A minibinder for a HicB family antitoxin, mutation by mutation

The target is a bacterial HicB family antitoxin from a type II toxin-antitoxin system, possibly just one domain of it.

Target sequence: MQATLVYWEDGGWMVGKIKEIPGVFSQGETLDELLENISDAYRLMIEDEAAEVRADHREMVVAL

Starting binder, 86 residues: MSKKEEVIEKIINRVEKYLEENEAQEQLFLEDFGEVVKELGPEGGKIVSKIGVKTMKVVQGLPEKKKPRVLKELEEDLEELKRLLQ

This is the structural model for those sequences.
Amino acid sequence: MQATLVYWEDGGWMVGKIKEIPGVFSQGETLDELLENISDAYRLMIEDEAAEVRADHREMVVAL
Amino acid sequence: MSKKEEVIEKIINRVEKYLEENEAQEQLFLEDFGEVVKELGPEGGKIVSKIGVKTMKVVQGLPEKKKPRVLKELEEDLEELKRLLQ
Repeated sequence: MQATLVYWEDGGWMVGKIKEIPGVFSQGETLDELLENISDAYRLMIEDEAAEVRADHREMVVAL
Repeated sequence: MSKKEEVIEKIINRVEKYLEENEAQEQLFLEDFGEVVKELGPEGGKIVSKIGVKTMKVVQGLPEKKKPRVLKELEEDLEELKRLLQ
């Protein structure tokens, strides 16, 4: 997945977030450390993305 | 109340409010994040980053089957954050 990192300096630290995914943010002393910590936050965010549906659900295709 | 304690209490109260209202704003976490890292160091920053992820997951429609686990992990992160006061 490609994603956009938005980052800045705050009090001698680099702070950043993923533009496309609210809640994925972190910090680092260097850009490399920030990216590593962002990757960790992203993995936590996607950990539970598998959809849960009722066993008795029904599906149909619709045109929108 | 120490500066560290103030920062930690602010984060705890924010999380509690978001969970109660089932609605959260990433921007409010980000506005405090510089102060979090300044007062609590990179260790505190990593903990608050995890707290932010889990709070957003819960309010953004995490399946009910998965909420108990994530809420427990969030509580553990909040306790980890409090231990920085020691």

The site on the target spans a strand surface (including W8, D10, W13, K17 and F25 to Q27), a loop carrying P22 and G23, and a helix whose nonpolar A41, L44 and M45 lead into the acidic E47 and D48. Binder helix 2 lies against the strands, helix 3 reaches from the strands to the target helix, and helix 4 faces the acidic stretch.

All structures and binding effects here are computed predictions, not experimental findings. Each round mutates the best design so far, called the reference, and is compared with it. Residues belong to the binder unless labelled as the target's.

Round 1. Note on E26->W + V37->A + M56->I: predicted binding goes down sharply. In helix 2, E26 forms a salt bridge with target K17 and a hydrogen bond to the backbone of target G23, and tryptophan makes neither. A37 stays against target W13 but loses target Q27, while I56 in helix 3 trades the target loop for target M45. Losing the polar contacts is a plausible cost, but the three effects cannot be separated.

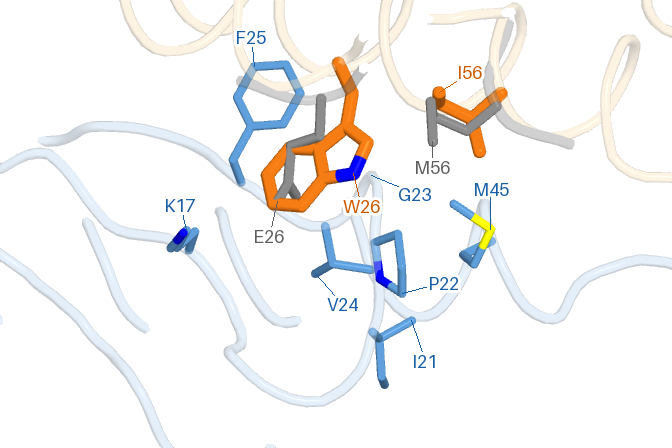
E26->W and M56->I near target K17, P22, G23 and M45, with old side chains in gray, new ones in orange and target residues in blue. Here and below, any dashes link polar atoms that lie close in one sampled model; the text follows the consensus of the predictions, so the two can differ.

Round 2. The interaction made by the S49->I + V53->K variant is predicted to lose much of its strength against the reference. In helix 3, S49 hydrogen-bonds to the backbone of target F25, and V53 nestles among target A41, L44 and M45. The variant cannot be placed reliably, so its contacts are unknown. Removing the hydroxyl and pushing a charge into a nonpolar patch could each be harmful.

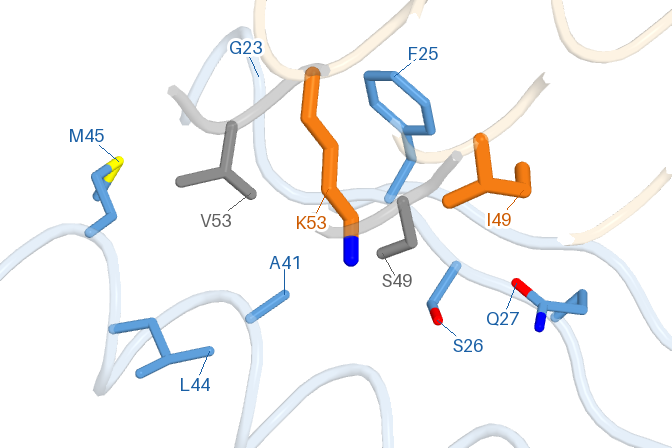
S49->I and V53->K with target F25, S26, A41, L44 and M45.

Round 3. What K57->R + Q60->E does to modelled binding is reduce it greatly. K57 in helix 3 hydrogen-bonds to the backbone of target L44, lies against target M45 and pairs with target D48, whereas Q60 only grazes target P22. No dependable arrangement emerges for the variant, so contacts cannot tell us whether the bulkier arginine or the added acid matters more.

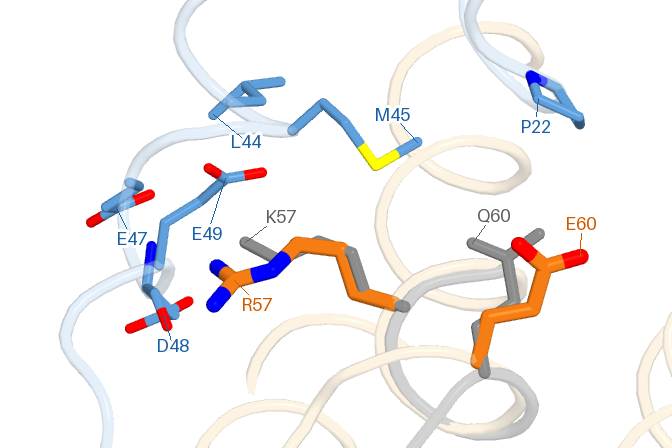
K57->R and Q60->E overlaid on the reference pose, near target P22, L44, M45 and D48.

Round 4. Note on E26->D + V37->M + K65->L: computed binding goes down. Aspartate, one carbon shorter than glutamate, still touches target P22 but loses the links to target K17 and G23, which suggests that reach matters. M37 keeps valine's partners, target W13 and Q27, and L65 in helix 4 gives up only a faint contact with target E52.

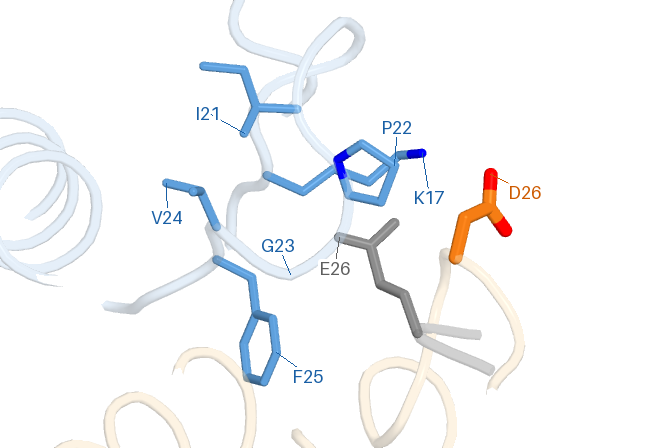
E26->D beside target K17, P22 and G23.

Round 5. With G34->I + P42->M, the predicted interaction gains strength over the reference. Isoleucine in helix 2 rests against target D10, which glycine hardly reaches. In helix 3, M42 loses proline's backbone hydrogen bond to target Q27 but spreads across target W13, Q27, G28 and E33. K38 also gains a salt bridge with target D10. The broader coverage may outweigh some packing lost elsewhere on helix 2, and both mutations are carried forward.

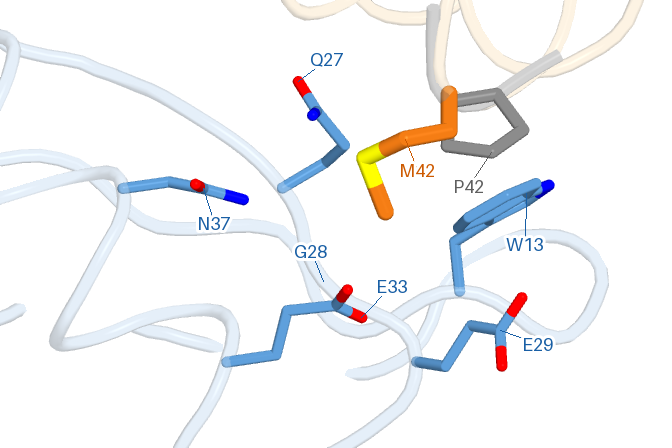
P42->M with target W13, Q27, G28 and E33.

Round 6. The effect of E26->K + K50->N on expected binding is a large reduction. K26 remains against target P22 but loses the salt bridge and backbone hydrogen bond, and it sets a positive charge near target K17. N50 in helix 3 still touches target L44, so the charge reversal is the likelier cause, though it is not tested alone.

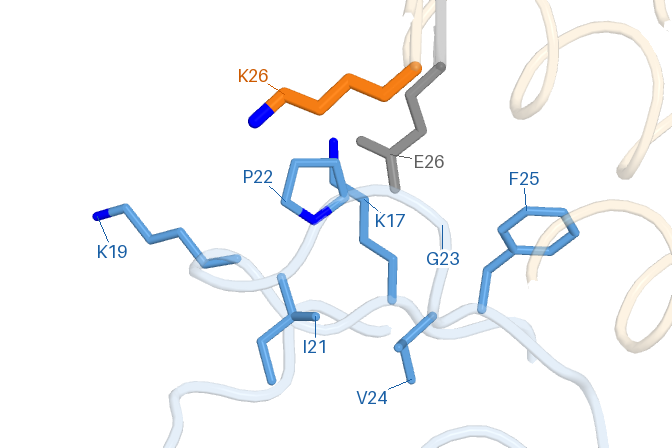
E26->K near target K17, P22 and G23.

Round 7. Note on F33->D + L62->I: predicted binding falls steeply. The F33 ring in helix 2 covers target F25, S26 and Q27, and loop residue L62 leans on target D48. The variant's position is uncertain, but a small, charged aspartate is probably a poor substitute for a broad ring lying across a strand.

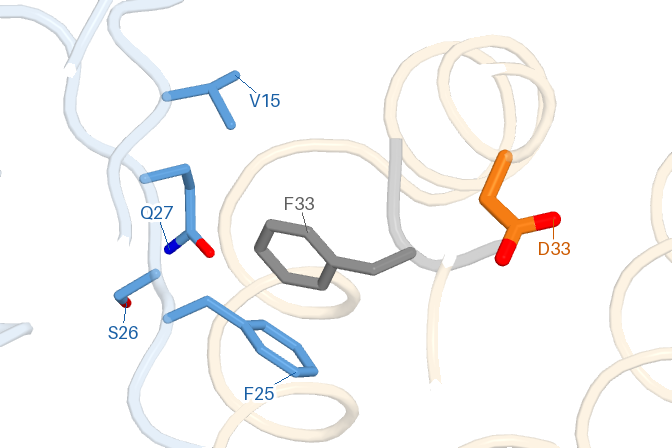
F33->D overlaid on the reference pose, with target V15, F25, S26 and Q27.

Round 8. The interaction made by Y18->F + V53->E is modelled as far weaker than that of the reference. Y18 in helix 1 has no consistent contact with the target, and the variant yields no trustworthy complex. Both charges have now accompanied large losses at position 53, which fits the cost of burying a charge against target A41, L44 and M45.

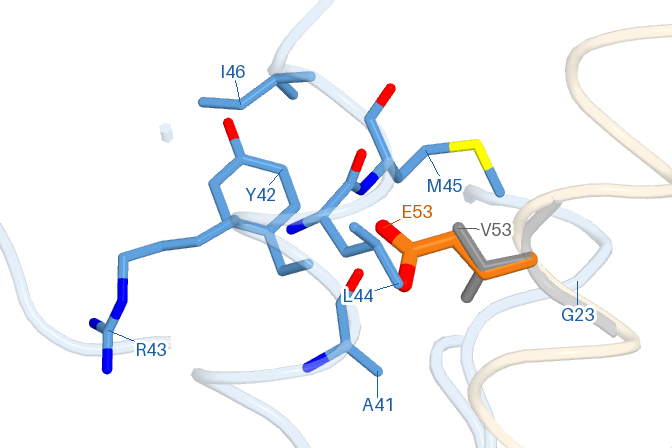
V53->E overlaid on the reference pose, near target A41, L44 and M45.

Round 9. What V37->F + K46->I does to computed binding is cut it severely. F37 meets target W13 and Q27, just as valine does. In helix 3, K46 brushes target Q27 and N37, and isoleucine brushes only the former. These small contact changes do not explain so large a drop.

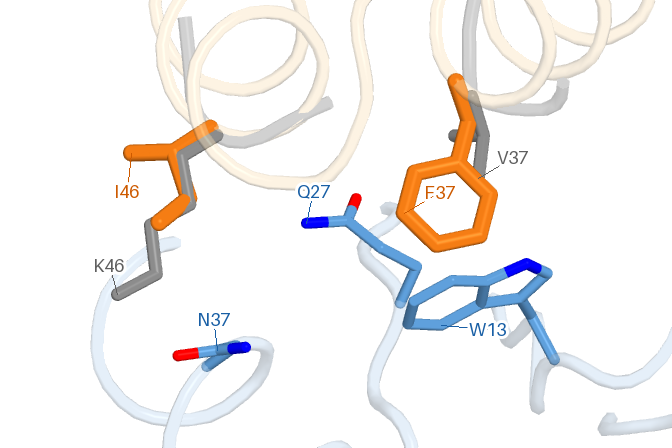
V37->F and K46->I with target W13, Q27 and N37.

Round 10. Note on F29->W + L30->I + K38->Y: expected binding goes down a long way. All three sit in helix 2. W29 keeps the contact with target F25, and I30 adds target K17 to leucine's partners. Y38 replaces the salt bridge to target D10 with hydrogen bonds to that residue and the backbone of target G11. The lost charge pair or the larger ring at position 29 may outweigh the new contacts.

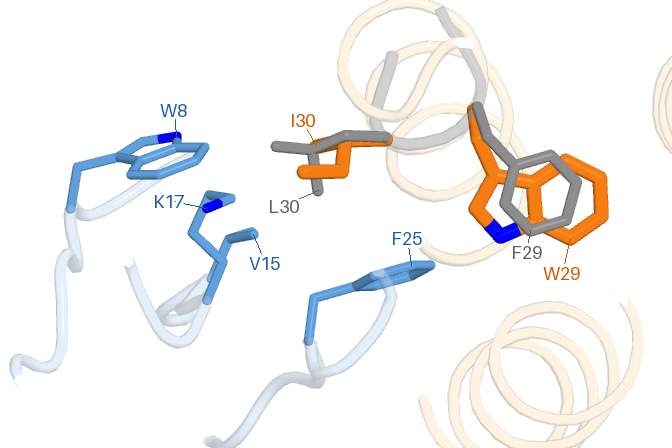
L30->I and F29->W beside target W8, V15, K17 and F25.

Round 11. With E26->D + Q60->M + L62->N, the modelled interaction loses a great deal of strength. This time D26 holds the salt bridge with target K17 but lets go of target P22 and G23, so aspartate again seems too short to do all that glutamate does. Neither M60 nor N62 engages the target consistently, and M42, M56 and K57 each lose some packing.

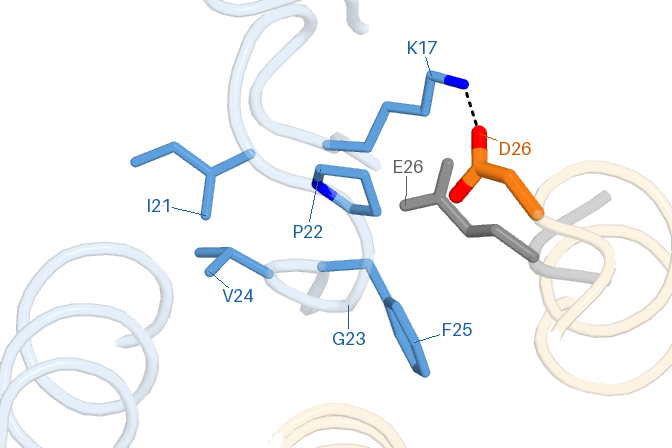
E26->D with target K17, P22, G23 and F25.

Round 12. What V53->A + K57->R does to predicted binding is reduce it heavily. Alanine only skims the target A41, L44 and M45 patch that valine fills, and K54, M56 and L62 lose contacts too. R57 keeps the salt bridge with target D48 and adds a hydrogen bond to the backbone of target M45. An underfilled patch is a reasonable explanation, but arginine also appears in round 3 and may contribute.

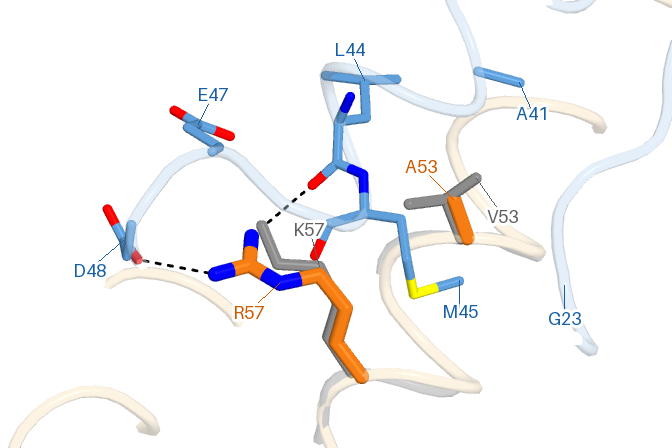
V53->A and K57->R near target A41, L44, M45 and D48.

Round 13. Note on L30->I + M56->F: computed binding goes up. I30 touches target K17 as well as target W8 and F25. F56 gives up target M45 but stays on target P22 and G23, where a flat ring may suit the proline and the exposed glycine backbone. E26 regains packing against target K17, and Q60 gains a hydrogen bond to the backbone of target P22. Both mutations join the reference. I30 also appears in round 10, which suggests that its companions cause the loss there.

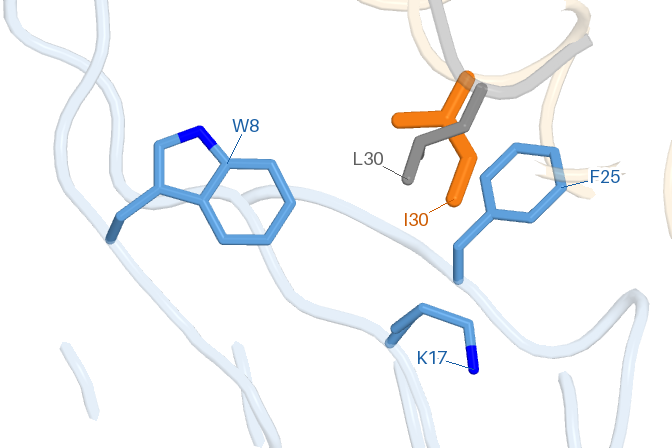
L30->I with target W8, K17 and F25.

Round 14. The interaction made by I34->N + V53->L is expected to be much weaker than that of the reference. N34 stays against target V15 and swaps packing for a hydrogen bond at target D10. L53 keeps target L44 and M45 but loses target A41, and R69 in helix 4 loses its salt bridge with target E47. Leucine is nonpolar too, so shape may matter at position 53, although N34 could share the cost.

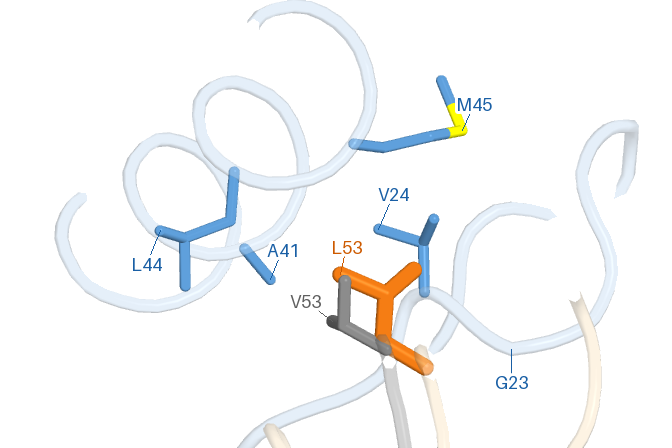
V53->L beside target G23, A41, L44 and M45.

Round 15. What M42->A + K46->S + K54->Y does to modelled binding is improve it. All three lie in helix 3. A42 retains only target W13, S46 grazes target Q27, and Y54 lightly touches target L44 and E47, where lysine packs against the former. K57 gains a hydrogen bond to the backbone of target M45, but several other contacts disappear, so contacts alone do not account for the gain. All three mutations are carried forward.

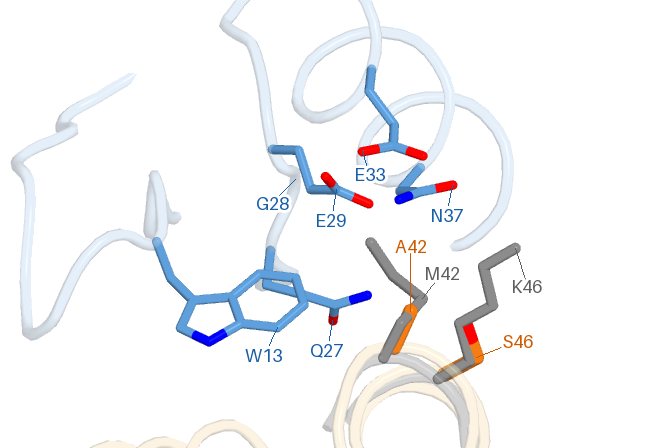
M42->A and K46->S with target W13, Q27, E33 and N37.

Round 16. Note on S49->L + Y54->A: predicted binding drops sharply. L49 presses against target S26 and A41 but cannot make serine's hydrogen bond to the backbone of target F25. A54 has no lasting target contact, K50 leaves target L44, and K57 loses its bond to the backbone of target M45. As in round 2, a large loss accompanies a bulky nonpolar residue at position 49, which suggests that the small hydroxyl side chain matters.

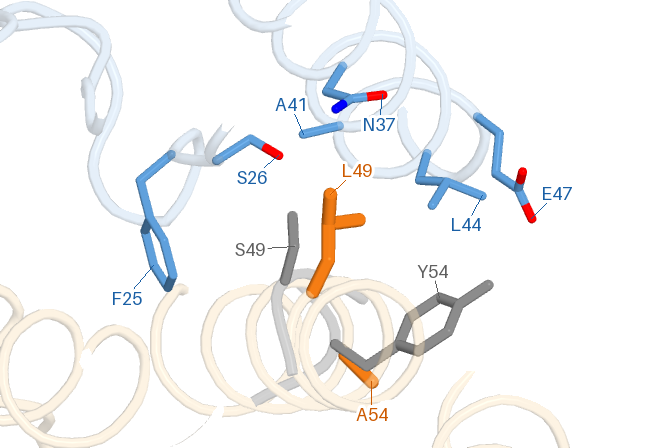
S49->L and Y54->A near target F25, S26, A41 and L44.

The best design is the one from round 15, which is predicted to bind far better than the start. Relative to the start, it carries L30->I + G34->I + P42->A + K46->S + K54->Y + M56->F.

Final sequence: MSKKEEVIEKIINRVEKYLEENEAQEQLFIEDFIEVVKELGAEGGSIVSKIGVYTFKVVQGLPEKKKPRVLKELEEDLEELKRLLQ

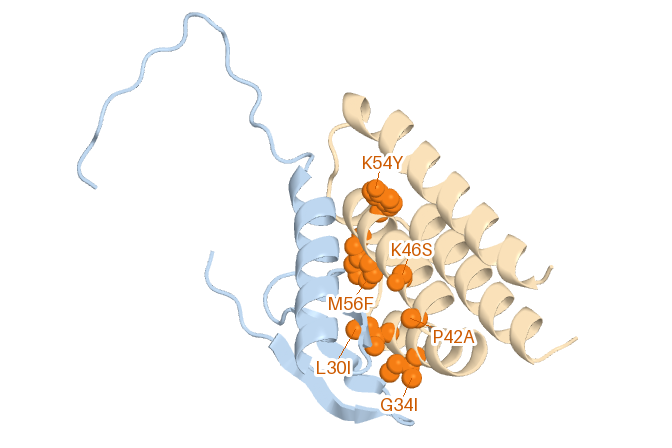
The whole final complex, with the target in pale blue, the binder in pale orange and the side chains that differ from the start as orange spheres.

Along the target strands, the predictions favor a nonpolar face on helix 2, made of F29, I30, F33, I34 and V37, with A42 from helix 3 against target W13. Charge pairs flank that face: a glutamate at position 26, long enough to reach both target K17 and the target loop, and a lysine at 38 for target D10. On helix 3, they favor a small hydrogen-bonding serine at 49, valine at 53 for the nonpolar patch, an aromatic ring at 56 over target P22 and G23, and lysine at 57 for target D48. In helix 4, basic K65, K66 and R69 meet target D48 and E52.

The predictions argue against shortening or reversing the acid at 26, putting a charge at 33 or 53, resizing the valines at 37 and 53, and adding nonpolar bulk at 49. Because every round changes several residues together, each of these single-position preferences remains an inference.